Side-chain swaps in an antibody against an archaeal ubiquitin-like protein

The starting design is an antibody Fv that sits across a helix and a neighbouring strand of its target, a ubiquitin-like domain-containing protein from Archaea.

Starting design: VH: EVQLVQSGAEVKKPGSSVKVSCKASGGNFRKSFLSWVRQAPGQGLEWMGVIVAIYNLINYAQKFQGRVTITADESTSTAYMELSSLRSEDTAVYYCARNKDISSQRLYWGQGTLVTVSS VL: NFMLTQPHSVSESPGKTVTISCTRSSGSITDGYVQWYQQRPGSAPTTVIYENSKRPSGVPDRFSGSIDSSSNSASLTISGLKTEDEADYYCQSRDLISKEVVFGGGTKLTVL

Target: MPFRVKVRNAESGSTVDMELEQENTVEEIIEGAAGYWEKDAGAYVIRRGKKLLRGQQTVSEAGIQNNDELELIPDPEGGFSGPPY

Folding the sequences together gives this model.
Amino acid sequence: MPFRVKVRNAESGSTVDMELEQENTVEEIIEGAAGYWEKDAGAYVIRRGKKLLRGQQTVSEAGIQNNDELELIPDPEGGFSGPPY
Amino acid sequence: EVQLVQSGAEVKKPGSSVKVSCKASGGNFRKSFLSWVRQAPGQGLEWMGVIVAIYNLINYAQKFQGRVTITADESTSTAYMELSSLRSEDTAVYYCARNKDISSQRLYWGQGTLVTVSS
Amino acid sequence: NFMLTQPHSVSESPGKTVTISCTRSSGSITDGYVQWYQQRPGSAPTTVIYENSKRPSGVPDRFSGSIDSSSNSASLTISGLKTEDEADYYCQSRDLISKEVVFGGGTKLTVL
């Protein structure tokens, strides 16, 4: 079943709602949100509470739940990410 | 490269609805932005809304909120725009425009669909 | 939320250079990418500049785009004008906070 999350651009405070499926990946959330705000997806990660999320793990594997608030933040590692876990 | 083919011209009466289709080929339909833009005769370009199919991320221009519905069918790589409660000022050429993928702001344009609203 | 203002028309002779301005009314022109579209009569628009200054393949290098933050504007410059450049030109940017797409009013270029 689709989930809805709110993604906040930490740099501007702007938000979008994204409808997700369980098999969507964290990378897809980053690409969708960063692309929407004209940002280089490779420079960003998702923060959920105190966790930083990136890579090919699914919404389900990452523990992302319906109505979660996620943040799109600059990657503390300078936008270069290693292979998915 | 990206190609967009729209449905044919339509003549409509005031108060009715129109649904225009836009079949895409090339690029990444799932992870691209597809916008609808209209142009009244002799006028400029007017944005109506955008969809990203995979996320059902839809944003409508304030002017059309409540009258426009944008949808996509990923299995056929086809987007649709439906405009309801048509009036004579809705007479325009309706364009779909799509980027290659979510990382680029370069748009490829469909050929346009003339919708004429007259009694 | 903001407007993009273009001159209504410009004209110039073949071989010369023309610059079409696109001035943003509020916020900074640098807040989002600027695209430029060419539209010949009876035809769909085509992209001639995207992301401020990039040219799609097939667009001649005599088309260039630039941003001037001090005047809060973008410019499309066409050098070596040809009669085939006669068209309407639109700038476009996005308001990334309100999430709306904004087009300029368009400029009719006449090549005399």

Every structure and binding effect described here is computed, not measured. Residues are numbered sequentially along each chain, without an antibody numbering scheme.

Heavy-chain Y55 in CDR-H2 lies between the target's strand, at M18 and L20, and its helix, at E28 and G32. The light-chain loops gather around target Y36, W37 and E38 at the helix's end. Each round alters the incumbent, the best design so far.

What comes of heavy-chain I54H + light-chain Y33H, where the isoleucine grazes target E19 and N24 and the tyrosine rests on target E38 with a backbone hydrogen bond? The modelled interface deteriorates sharply. No reliable pose emerges, so contacts cannot explain the loss, and neither swap can be blamed alone.

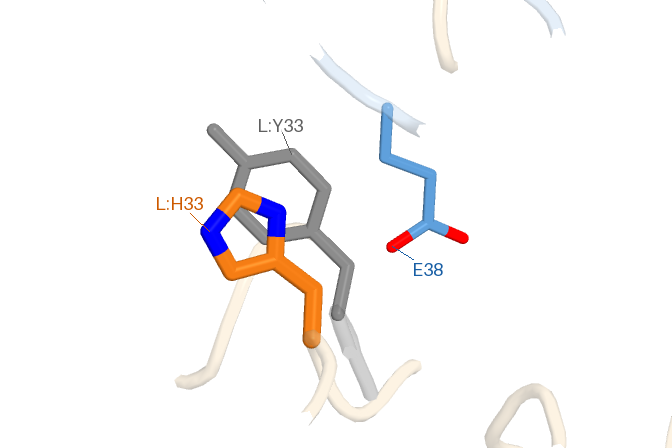
Light-chain Y33H laid onto the earlier pose beside target E38, with the old side chain gray, the new one orange and target residues blue. Throughout, dashed lines are the polar contacts of just the one model drawn; the discussion ignores those that don't recur across predictions.

How does heavy-chain Y55F fare, given that the tyrosine contacts target M18, L20, E28 and G32 and hydrogen-bonds to the E28 backbone? It is predicted to bind far more tightly and becomes the incumbent. The ring loses that hydrogen bond and trades G32 for target I29, while its backbone stays bonded to that of target E19. Heavy-chain L57 also reaches target M18. This largely nonpolar pocket probably prefers a ring with no hydroxyl to bury.

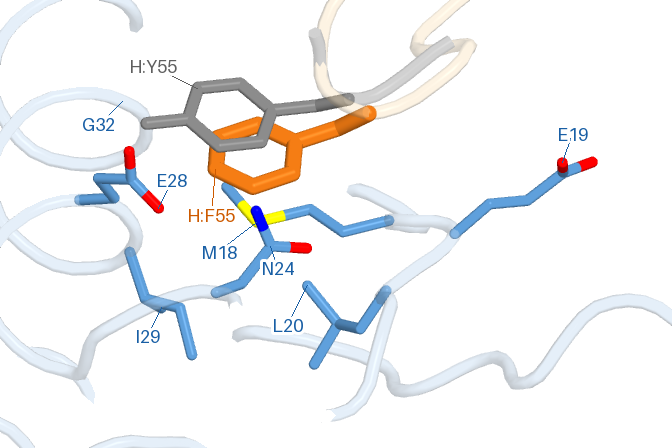
Heavy-chain Y55F among target M18, E19, L20, E28, I29 and G32.

What if heavy-chain Q105N shortens a CDR-H3 side chain that leans on target E38? Predicted binding weakens. Asparagine only brushes E38, which suggests that the same amide, one carbon shorter, lacks the reach.

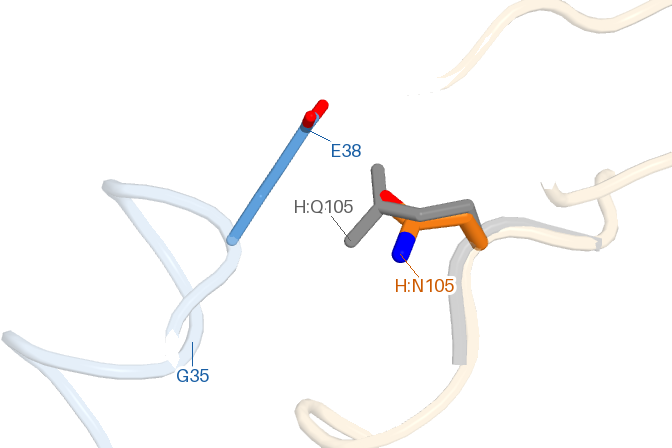
Heavy-chain Q105N with target G35 and E38.

Heavy-chain N56 lies against target E19 and hydrogen-bonds to it, so what does N56E do? The variant is predicted to bind far more weakly and has no dependable pose. One plausible reason is that the longer side chain pushes a negative charge too close to E19.

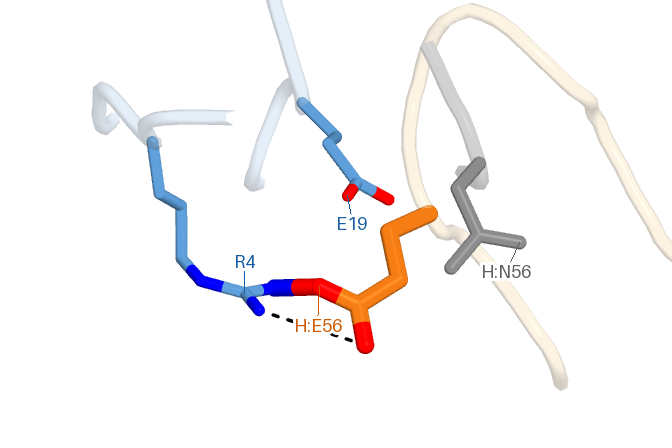
Heavy-chain N56E with target R4 and E19.

What follows from heavy-chain Q105S + light-chain L96G, when both old residues touch target E38, and the leucine also meets target W37 and makes backbone hydrogen bonds to target S14 and W37? The modelled interface deteriorates greatly, leaving no trustworthy pose. Trimming two side chains around the same patch may remove too much support, though their separate effects are unknown.

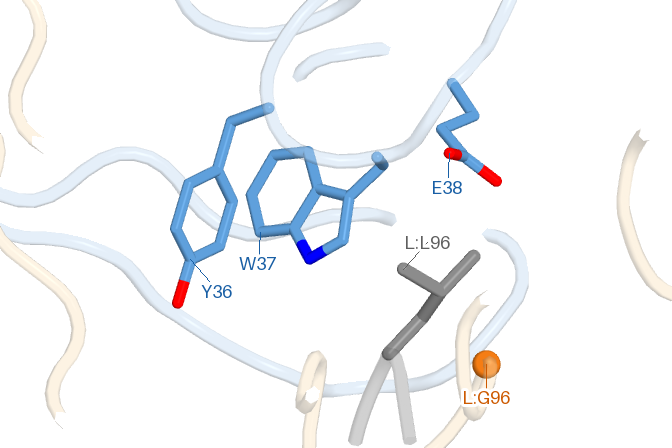
Light-chain L96G with target Y36, W37 and E38.

What is the effect of light-chain K99G, which removes a CDR-L3 lysine that touches target Y36 and hydrogen-bonds to the backbone of target T15? The modelled interface improves, and the swap is carried forward. Glycine hardly reaches Y36, but light-chain R94 now settles against that ring. The long, charged lysine may have cost more in crowding or repulsion than its contacts repaid.

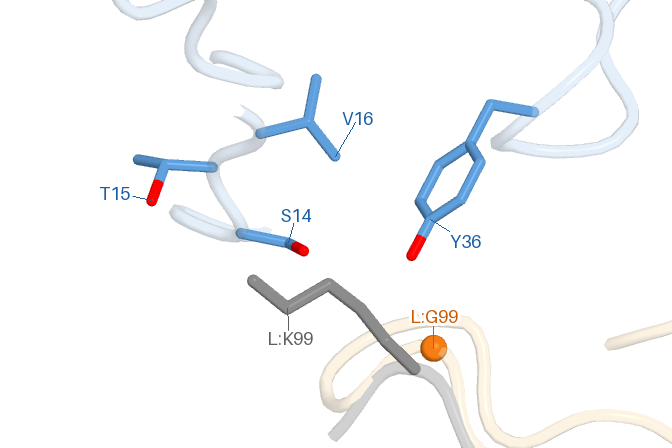
Light-chain K99G with target S14, T15, V16 and Y36.

With light-chain R94 resting on target Y36 and hydrogen-bonding to its backbone, how does R94I compare? It is predicted to bind more weakly. Isoleucine contacts target W37 and E38 instead. Despite some new heavy-chain contacts, backbone hydrogen bonds from light-chain Y33 to target E38 and from light-chain L96 to target W37 disappear. The position seems to need a long hydrogen-bond donor, which suits the exposed carbonyls at a helix's end.

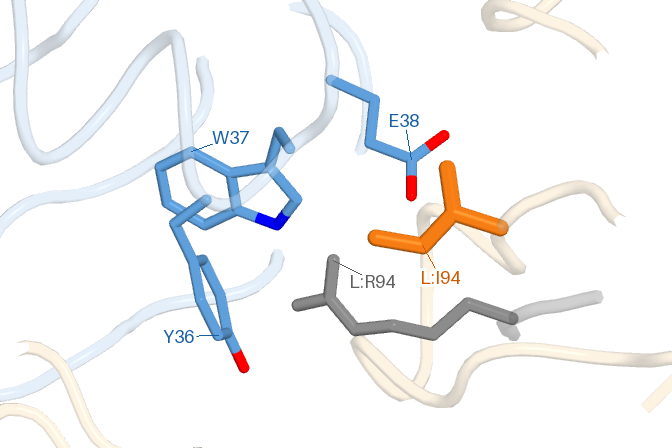
Light-chain R94I with target Y36, W37 and E38.

What about heavy-chain I102F + light-chain R94K, replacing an isoleucine over target G32 and G35 along with that same arginine at target Y36? Predicted binding tightens, and both swaps join the incumbent. Phenylalanine covers target E31 and G32, lysine keeps both Y36 interactions, and heavy-chain Q105 gains a hydrogen bond to the backbone of target G35. Glycine leaves a flat spot on a helix that may suit a ring, but the credit belongs to the pair.

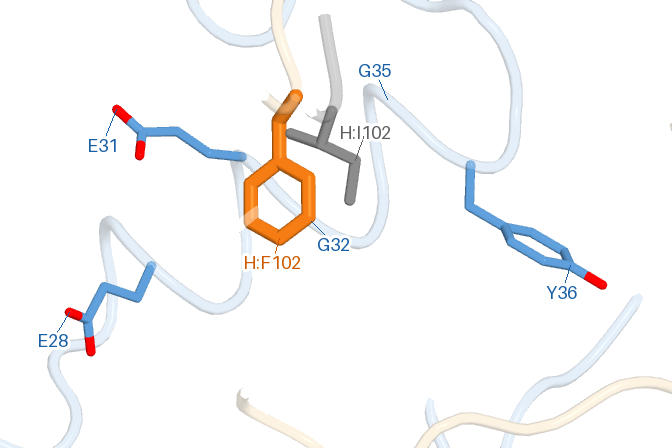
Heavy-chain I102F with target E31, G32, G35 and Y36.

Where does heavy-chain R30M + F55W lead, when the arginine skims target N24 and the phenylalanine nestles among target M18, L20, E28 and I29? The modelled interface deteriorates. Methionine finds no lasting contact, tryptophan exchanges L20 for target G32, and heavy-chain I54 loses its contact with target E28. The larger ring may fit the pocket poorly, although the other swap could contribute.

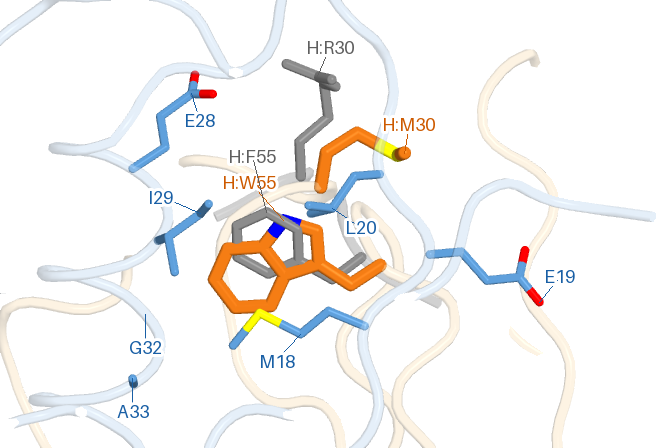
Heavy-chain R30M + F55W with target M18, L20, E28, I29 and G32.

How does heavy-chain F33M + F55K do, replacing one ring on target G35 and Y36 and another in that same pocket? Weaker binding is predicted. Methionine preserves the first ring's contacts, but lysine leaves the pocket for salt bridges with target E19 and E21, and neighbouring contacts rearrange. The new charge pairs probably cannot repay the lost nonpolar packing, though neither swap is isolated.

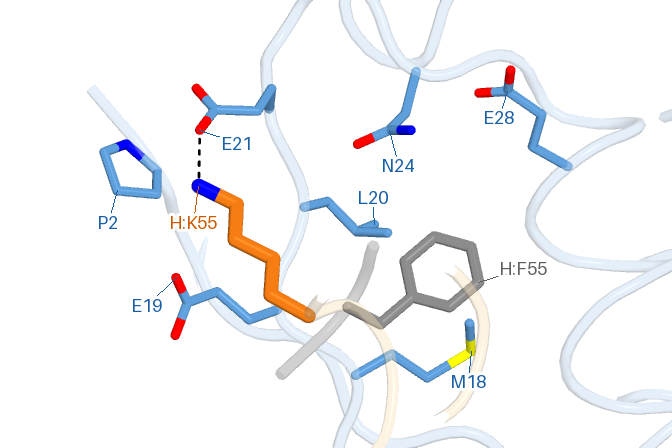
Heavy-chain F55K with target M18, E19, L20, E21 and E28.

What happens with light-chain S53T, at a CDR-L2 serine with no persistent target contact? Predicted binding is about the same, and the incumbent stays. Threonine also remains clear of the target, which likely explains the result.

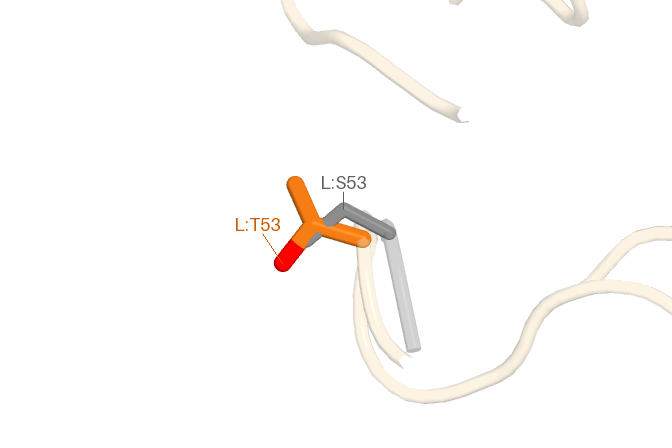
Light-chain S53T, with no target residue near enough to be drawn.

What does light-chain Y33N + G99V bring, where the tyrosine lies on target E38 with a backbone hydrogen bond and the glycine scarcely meets target Y36? The modelled interface holds roughly level, and the pair is not kept. Asparagine retains only the backbone bond, valine contacts Y36, and light-chain K94 shifts its packing from Y36 to E38. Hydrogen bonds to target G35 and W37 are lost, so gains and losses may cancel.

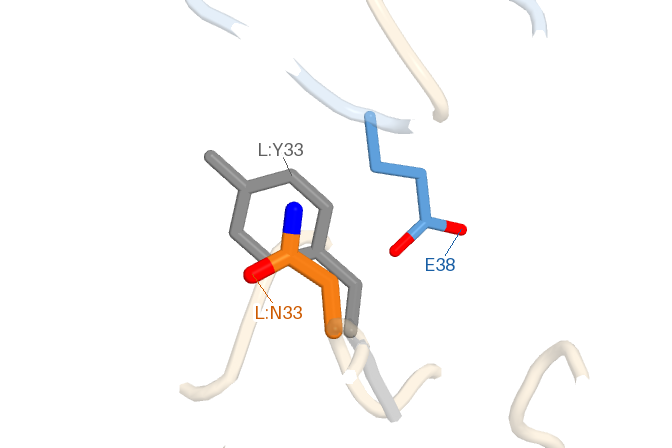
Light-chain Y33N beside target E38.

Light-chain L96 touches target W37 and E38 and makes backbone hydrogen bonds to target S14 and W37, so how does L96S fare? Predicted binding changes little, leaving the incumbent in place. Serine only grazes target S12, S14 and W37, and some heavy-chain packing is lost. Light-chain K94 gains contact with E38, but the contacts do not fully explain this tolerance.

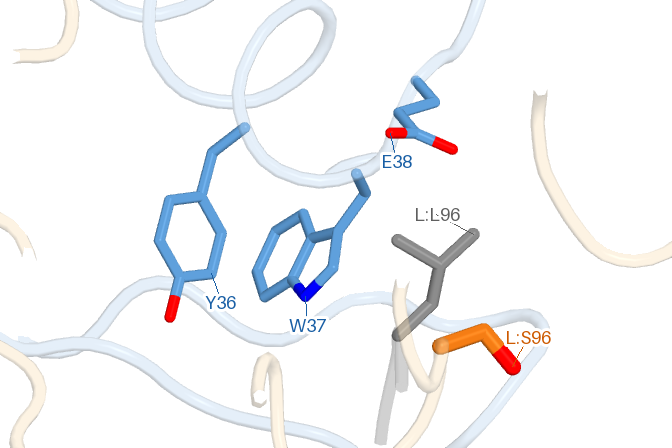
Light-chain L96S with target Y36, W37 and E38.

What if light-chain G99S adds a small polar side chain where glycine just brushes target Y36? The prediction is a near tie, and glycine stays. Serine touches and hydrogen-bonds to Y36, perhaps offset by light-chain K94 losing its packing there and light-chain L96 losing its backbone bond to target W37.

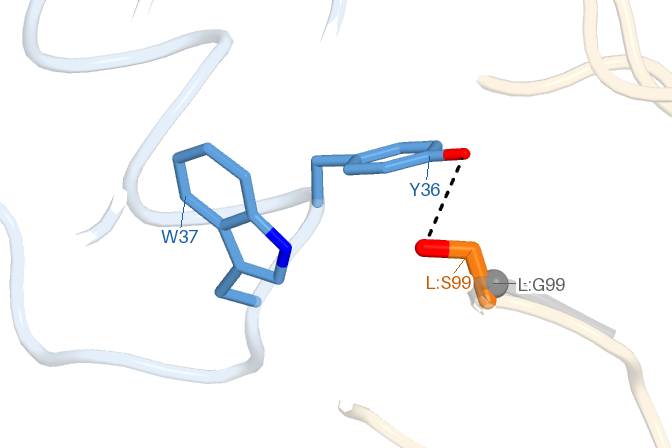
Light-chain G99S with target Y36 and W37.

How does light-chain L96I compare, reshaping the leucine that rests on target W37 and E38? The modelled interface is about as good, and the incumbent stands. Isoleucine keeps that packing without the backbone hydrogen bonds, while light-chain K94 adds contact with E38. Together with the serine result, this suggests a permissive position.

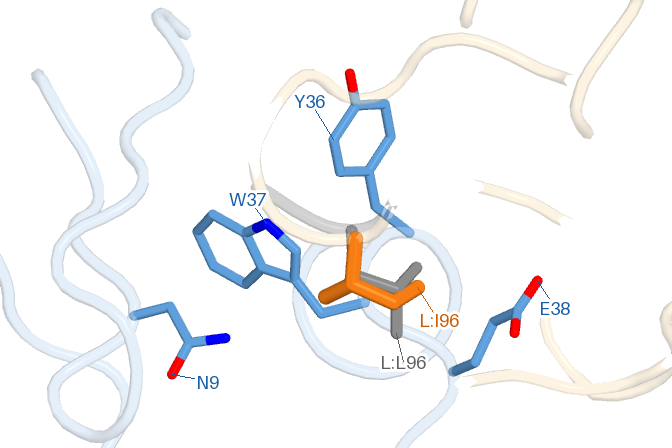
Light-chain L96I with target N9, Y36, W37 and E38.

What comes of heavy-chain N56D, which puts an acid in place of the amide hydrogen-bonded to target E19? Predicted binding is essentially unchanged, so asparagine remains. Aspartate forms a salt bridge with target R4, which may balance the like charge of nearby E19. Glutamate's much poorer showing therefore seems to involve length and not charge alone.

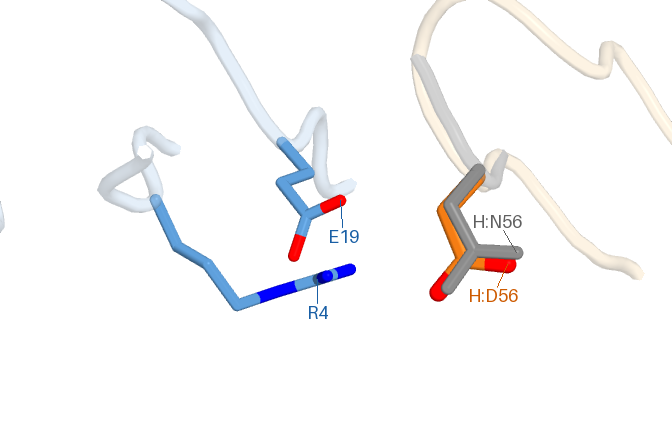
Heavy-chain N56D with target R4 and E19.

The best design of the series carries heavy-chain Y55F + I102F and light-chain R94K + K99G. Its interface is confidently modelled, and it is predicted to bind far more tightly than the start.

Final design: VH: EVQLVQSGAEVKKPGSSVKVSCKASGGNFRKSFLSWVRQAPGQGLEWMGVIVAIFNLINYAQKFQGRVTITADESTSTAYMELSSLRSEDTAVYYCARNKDFSSQRLYWGQGTLVTVSS VL: NFMLTQPHSVSESPGKTVTISCTRSSGSITDGYVQWYQQRPGSAPTTVIYENSKRPSGVPDRFSGSIDSSSNSASLTISGLKTEDEADYYCQSKDLISGEVVFGGGTKLTVL

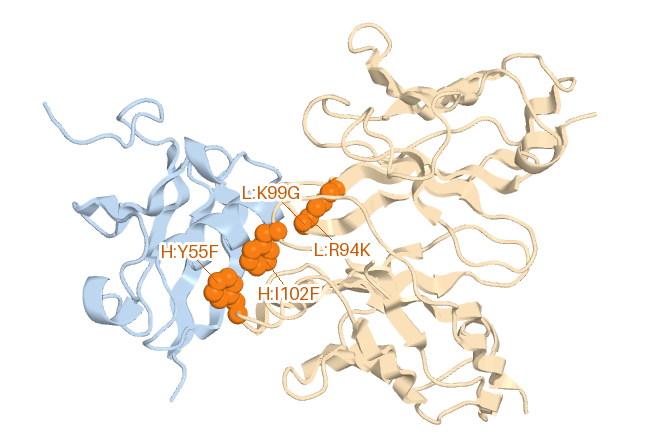
The whole final complex, with the target pale blue, the binder pale orange and side chains that differ from the start as orange spheres.

Against this target, the predictions most clearly favor phenylalanine at heavy-chain 55, in the pocket between strand and helix. Tyrosine does much worse there, and pairs containing tryptophan or lysine also lose ground. Along the helix, they favor aromatic heavy-chain F102 together with light-chain K94, a long donor to the backbone of target Y36. They also favor glutamine's reach at heavy-chain 105, a short asparagine or aspartate at heavy-chain 56, and a small residue at light-chain 99. Light-chain 53 and 96 tolerate the single swaps tried.

The predictions argue against glutamate at heavy-chain 56, isoleucine at light-chain 94 and lysine at light-chain 99, as well as the pairs heavy-chain I54H + light-chain Y33H and heavy-chain Q105S + light-chain L96G. Overall, they reward side chains of fitting size and polarity more than added hydrogen bonds or salt bridges.